Q: An aromatic residue, a phenylalanine, lies just ahead of an acidic stretch on the target, an Rrf2 family transcriptional regulator. The binder is a 72-residue minibinder with two helices.

Target: MRYSTRFSDAVHILAYIAVFSDTDSVTSDILAASIETNPTNVRKIMGLLRQHGLIRTVNGRPKPTLSRPVEDITLYDVFTSVQGDTRLIEVDEHTNPRCIIGANIQQALEKQYARLQEAAENEMRHVTLADILRSISSSAVNANPDDKELVKAFL

Starting binder: DVRMYKRIVRELTKEIERVARRLLRVIRSGDNSPEARRTIRRLIAHLRVLLHLLANSEEKLAEAEAAERARQ

The predicted pose of the binder on its target:
Amino acid sequence: MRYSTRFSDAVHILAYIAVFSDTDSVTSDILAASIETNPTNVRKIMGLLRQHGLIRTVNGRPKPTLSRPVEDITLYDVFTSVQGDTRLIEVDEHTNPRCIIGANIQQALEKQYARLQEAAENEMRHVTLADILRSISSSAVNANPDDKELVKAFL
Amino acid sequence: DVRMYKRIVRELTKEIERVARRLLRVIRSGDNSPEARRTIRRLIAHLRVLLHLLANSEEKLAEAEAAERARQ
């Protein structure tokens, strides 16, 4: 299984809404074009984001808005909203219990994987949507310095 | 894929037209305030994004149409 691009797509959706929803329509079709995925996938992710309080929508209006400022949305908020199973590394549960190694390896690795999981989640708590938007802006200007004035509108 | 991309192209075309009309309205208003200038920059940026998405989506549509014909 691909671990899923759902997390990345969710961040992409939020970034697009943050930049463009004030003045114009943001539909699942437009978002799907930007991500290069299908509109059904976009609608599923938007449903999760709405359920977890990251966006608000109004029936019949293609103008979703963020529920919080971009400085108050972390990668952790997005991750826990859209990932079903949040475990990053799985222990092999099928090891030979008749071997002293096979009988004990799962517990030993579980302790280490729990530490890795907590470290990753802590890092996610420190990266905001605002940080992502600043990074997008910097990369865009580096790629085309003529975009410097236009990028100011993103923030 | 063909139906999906046709819909995406149609929706992008509609949004481009809407953004372009808004841009022209602000330009024709004669408003030179800092707020109006920021709005113009934002609308130009949005239009550039939509035009790139449209070009890419039209390319994907052509590929999907070719793939559908090749399956015959």

How are its variants judged?

A: Each is compared with the template, the best design so far. All structures and outcomes are computed, and none comes from experiment. Mutations are always in the binder.

Q: Does R22K reduce predicted binding to the target?

A: No, it holds. Lysine on helix 1 keeps arginine's hydrogen bond to the target's T23 backbone and its salt bridge with D24, so either positive side chain seems to serve. A tie leaves the template unchanged.

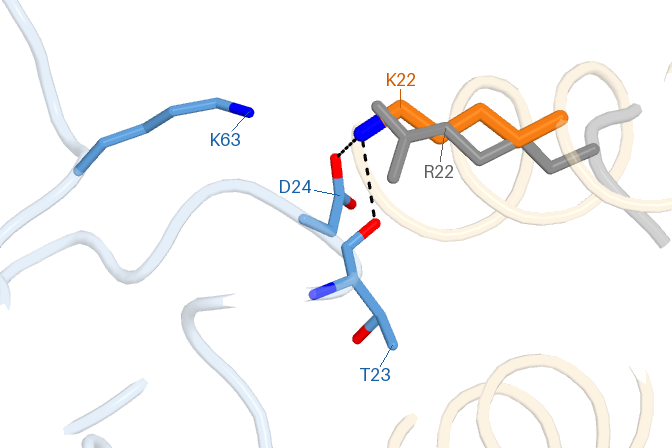
R22K near target T23, D24 and K63, with the old side chain gray, the new one orange and target residues blue. The close-ups each come from a single predicted structure, whose polar contacts are dashed; the text counts only contacts that most of the models share.

Q: Following R7K+E11D+L24R+E35A, how does the binder compare with the template?

A: It is predicted to bind comparably. Binder K7 retains the salt bridge with target D29, and binder D11, like the glutamate before it, holds a negative charge against that same aspartate. Positions 24 and 35 make no lasting contact before or after.

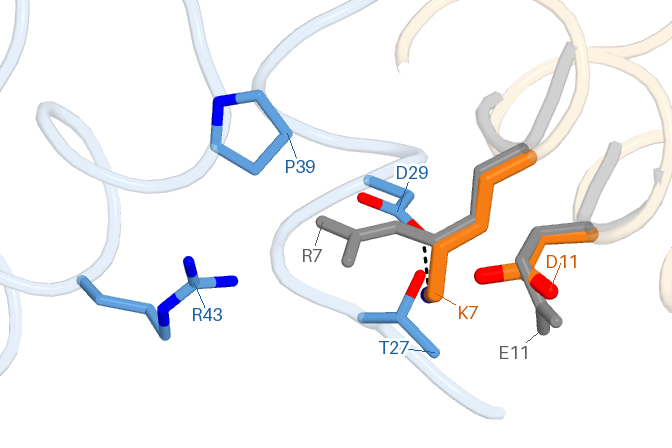
R7K and E11D near target T27, D29, P39 and R43.

Q: Judge the M4Q+I44L+R48E+L50A variant: does predicted binding drop?

A: Yes, steeply. Binder Q4 keeps target P39 but loses N38, L44 only grazes target L150, and A50 no longer reaches target I30. R48E turns a salt bridge with target D147 into a meeting of like charges. Lost packing and repulsion may both contribute.

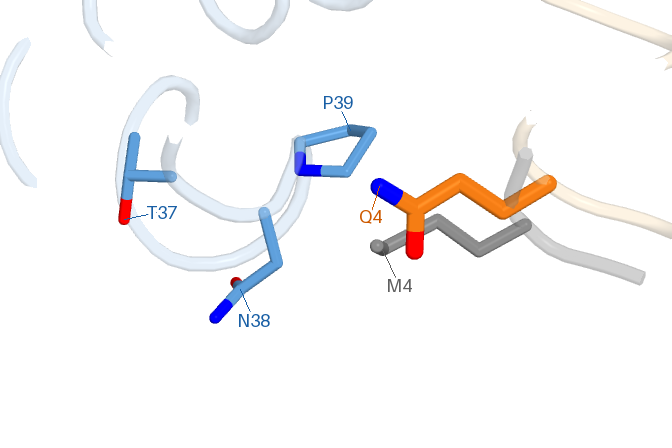
M4Q near target T37, N38 and P39.

Q: In what direction, if any, would I8M+L12N+V49L+S57P move binding?

A: Sharply downward, by prediction. In the template, V49 rests on target F20, while I8, L12 and S57 brush the surface around target A33. The variant cannot be placed reliably, so its contacts are unknown. Proline may disturb helix 2, but its effect is not isolated.

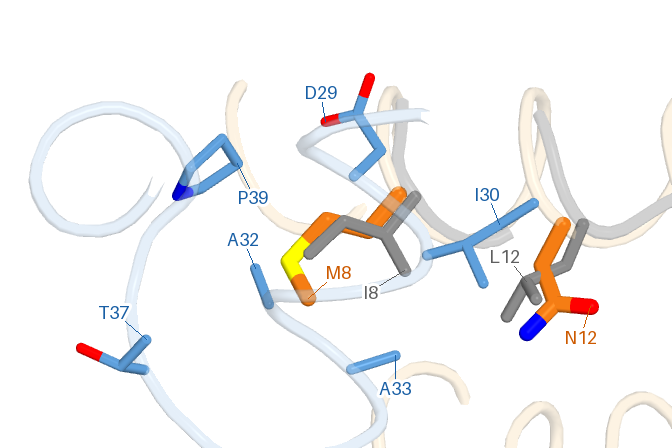
I8M and L12N with target D29, I30, A33 and P39.

Q: How would you describe the impact of I44M on binding?

A: Negligible, the predictions suggest. Methionine gives up isoleucine's packing against target L150, and binder R22 loses its salt bridge with target D24. Neither contact appears essential here.

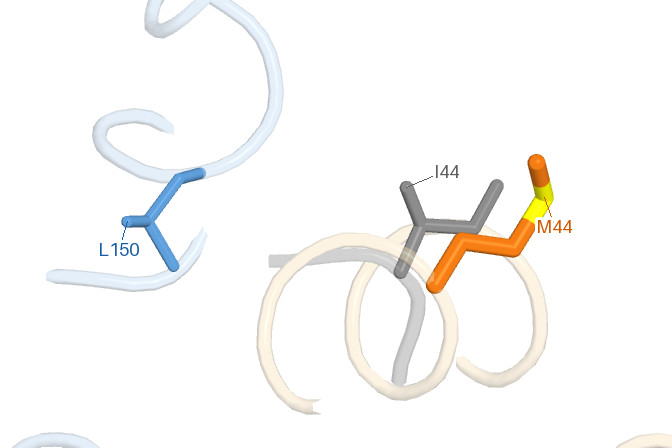
I44M near target L150.

Q: Rank A45R against the template: which is expected to bind more strongly?

A: The template. Alanine lightly touches target F20 and L150. Arginine reaches target F154 and hydrogen-bonds to the V19 backbone, but binder R42 loses its backbone bonds to target V19 and A153. The long side chain probably crowds its neighbor.

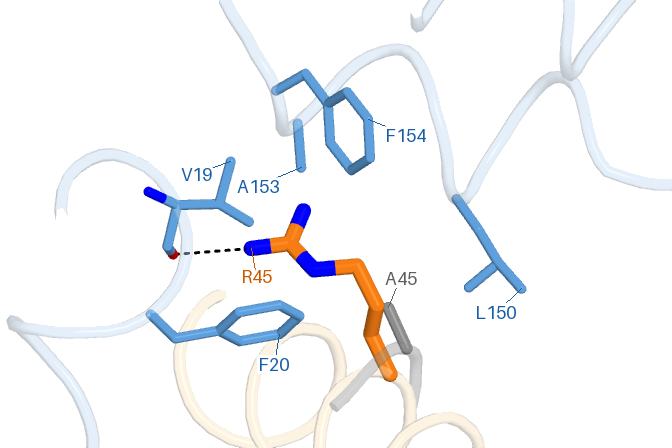
A45R near target V19, F20, L150, A153 and F154.

Q: Does L50I reduce predicted binding to the target?

A: No, it increases it greatly, and this variant becomes the template. Both isomers lie against target I30, so the contact changes are elsewhere. Binder I8 settles onto target P39, and R22 gains a bond to the target's D22 backbone. Binder E15 shifts its packing from target S25 to T27, losing a backbone bond but escaping the like charge of D24. Branching nearer the backbone at position 50 may let helix 1 seat better.

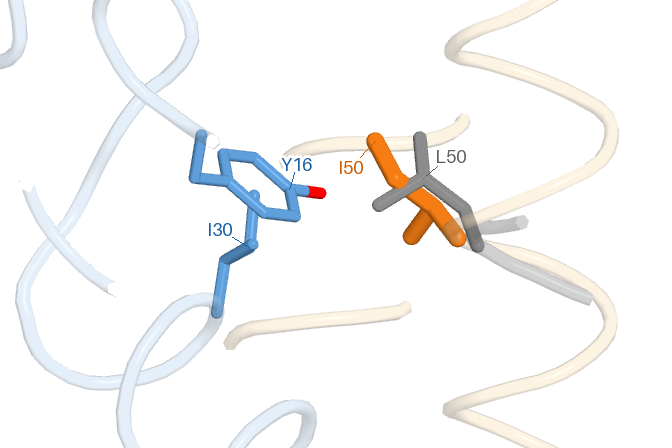
L50I near target Y16 and I30.

Q: Following E11D+L12Y+E15V+L53K, how does the binder compare with this template?

A: It is predicted to bind far worse, with no dependable placement on the target. In the template, L12 and E15 cover target I30, and L53 lies on target A33 and S34. A bulky ring or a charge may fit poorly there, though no single mutation can be blamed.

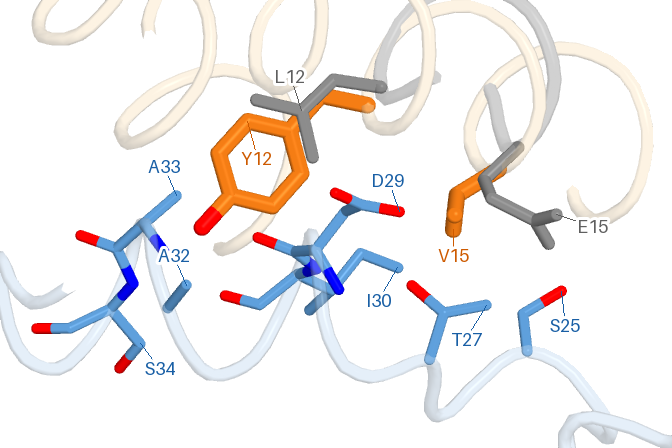
E15V and L12Y, laid onto the earlier design's pose, near target S25, T27, I30 and A33.

Q: Which way, if any, would I8V move binding?

A: Downward, by prediction. Isoleucine presses against target P39, whereas valine, a carbon shorter, only skims target A33. Binder M4, R7 and R48 also lose some packing. Reach at position 8 apparently helps steady the interface.

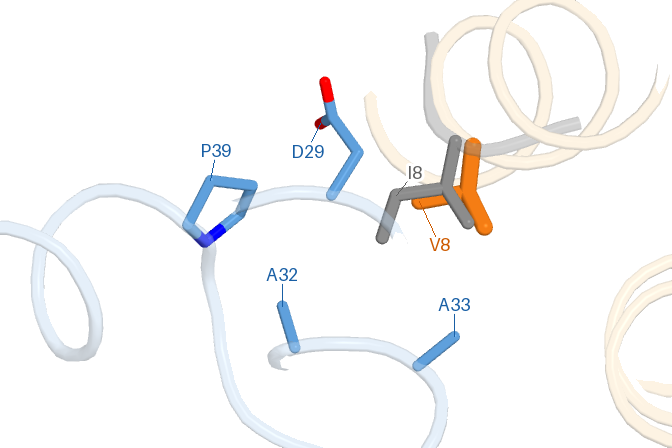
I8V near target D29, A32, A33 and P39.

Q: What is the expected impact of R7Q+E11D+E15N+L51R on binding?

A: Positive, and all four mutations enter the template. Binder Q7 replaces the salt bridge to target D29 with a hydrogen bond and removes a positive charge from beside target R43. Binder D11 stays near target D29 but adds a hydrogen bond to T27. Binder N15 keeps a bond to target S25 and contact with I30, while position 51 remains off the target. Shorter polar side chains may suit this patch, but the credit belongs to the set.

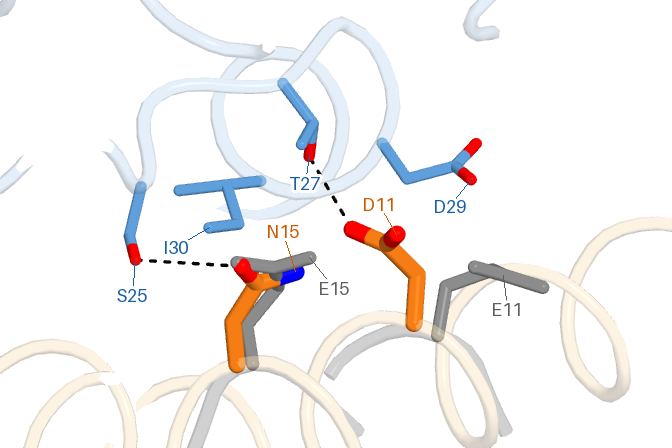
E15N and E11D near target S25, T27, D29 and I30.

Q: Judge the R71A variant: does predicted binding drop?

A: No, it holds steady. This position lies at the far end of helix 2, where neither side chain engages the target.

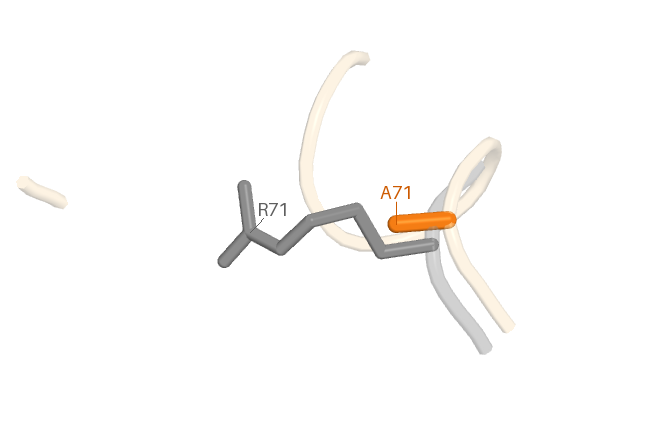
R71A, with no target residue close enough to draw.

Q: In what direction, if any, would V49I move binding?

A: None; predicted binding stays put. Valine contacts target Y16 and F20, isoleucine only F20, and binder R18 loses its bond to the target's D24 backbone. The extra carbon seems tolerated without adding anything.

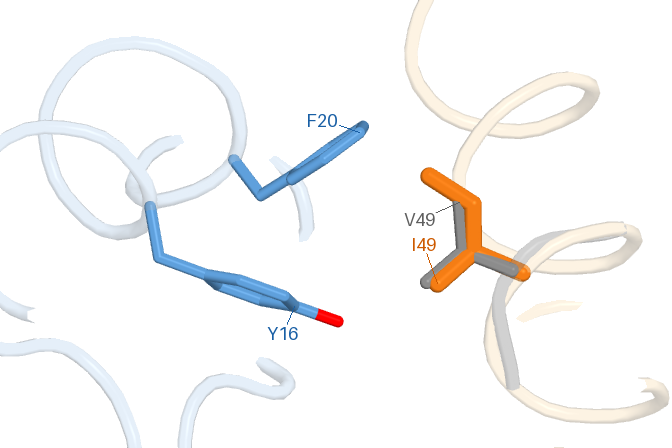
V49I near target Y16 and F20.

Q: How would you describe the impact of Q7V+D11Y+L43T+N56K?

A: Strongly negative, as modelled. Binder positions 7, 11 and 56 lose their hydrogen bonds to target D29, T27 and E36, respectively. Binder T43 scarcely meets target T23, and M4 and I8 lift off target P39. Despite its complementary charge, K56 forms no steady pair with target E36.

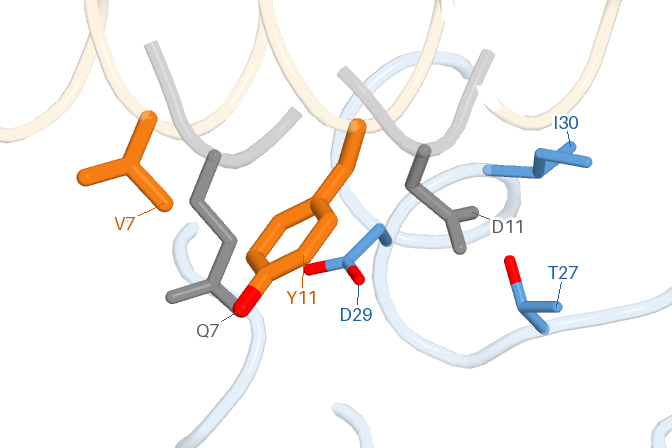
D11Y and Q7V near target T27, D29 and I30.

Q: Rank Q7E+R18F+R22N+R41S against the template: which is predicted to bind more strongly?

A: The template, by a wide margin. Replacing binder R18 and R22 removes hydrogen bonds to the target backbone from D22 to D24, along with the D24 salt bridge, although F18 lies against target S25 and P62. Binder E7 loses target D29, and S41 makes no contact. Removing positive charge while adding negative probably suits this acidic surface poorly.

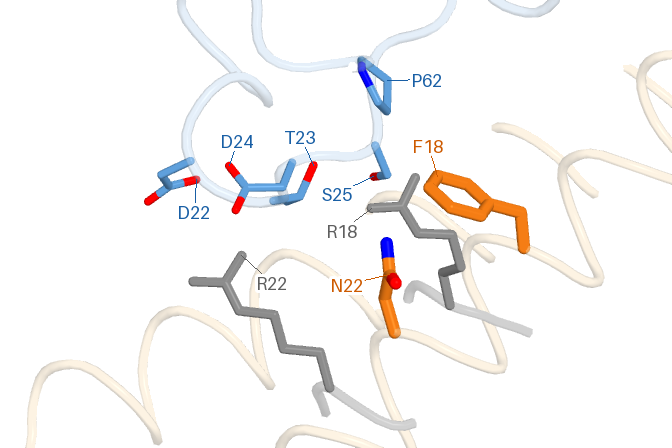
R18F and R22N near target D22, T23, D24, S25 and P62.

Q: Does R42N reduce predicted binding?

A: No, it holds, and the template stays. Asparagine keeps the bond to the target's V19 backbone but gives up A153 and the salt bridge with D22. Binder R18 also loses its backbone bond to target D24. The contacts do not explain why these losses cost so little.

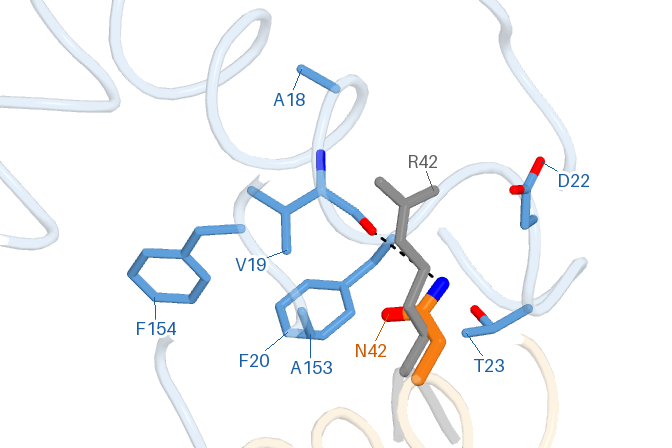
R42N near target V19, D22 and A153.

Q: Following R22W+R48A+L53N+S57A, how does the binder compare with the template?

A: It is expected to bind far worse. Binder W22 only brushes target T23, losing arginine's hydrogen bonds and salt bridge. Binder A48 falls short of target L150, N53 leaves target A33 and S34, and A57 touches nothing steadily. Bonds to target D29 and E36 also vanish, so the losses span both helices.

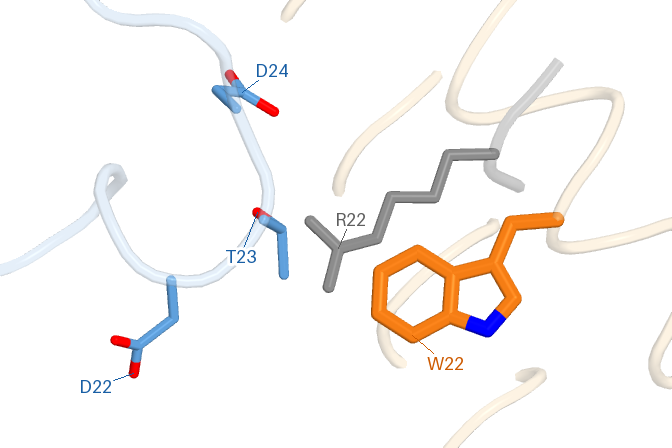
R22W near target D22, T23 and D24.

Q: Judge the I8E+L12I+L43N+A45E variant: does predicted binding drop?

A: Yes, heavily. Binder E8 loses target D29 and P39, E45 makes only glancing contact around target F20 and L150, and N43 loosens from target T23. Position 12 shifts from target I30 to A33. Placing charges against nonpolar surfaces is a plausible cause.

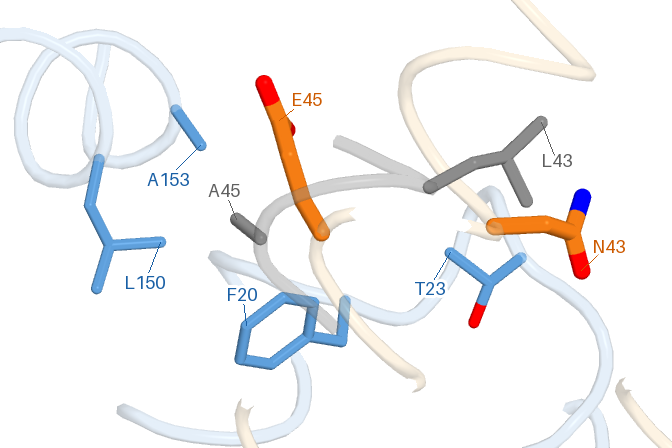
A45E and L43N near target F20, T23, L150 and A153.

Q: Which design comes out best overall?

A: The one carrying R7Q+E11D+E15N+L50I+L51R. It is predicted to bind far better than the start, with a confidently modelled interface.

Final binder: DVRMYKQIVRDLTKNIERVARRLLRVIRSGDNSPEARRTIRRLIAHLRVIRHLLANSEEKLAEAEAAERARQ

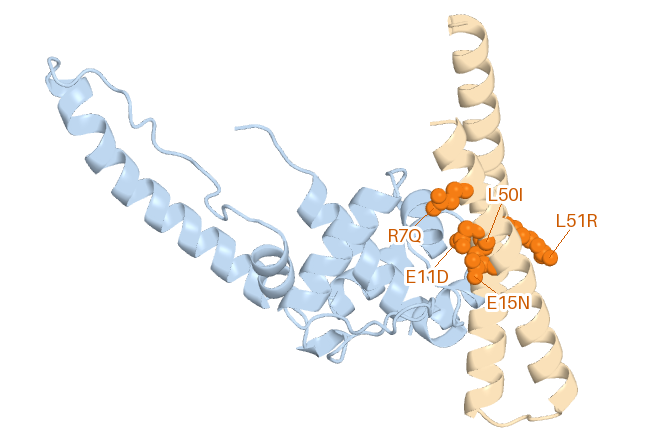
The final complex, with the target pale blue, the binder pale orange and side chains that differ from the start as orange spheres.

Q: What does this target want from a binder?

A: The predictions favor a closely fitted nonpolar center. Single mutations support isoleucine at 50 against target I30, isoleucine at 8 reaching target P39, and alanine over arginine at 45 beside target F20. Valine or isoleucine serves at 49. L12 and L53 cover target I30, A33 and S34, though they change only in groups.

Around that center, they favor Q7, D11 and N15 as a set, hydrogen-bonding to target D29, T27 and S25. Positive side chains at 18 and 22 face the target's acidic stretch, and N56 and K60 meet target E36. Positions 42, 44 and 71 show some latitude.

They disfavor shortening position 8, crowding position 45, and combinations that put charge into the nonpolar contacts or strip the polar partners from the target's aspartates.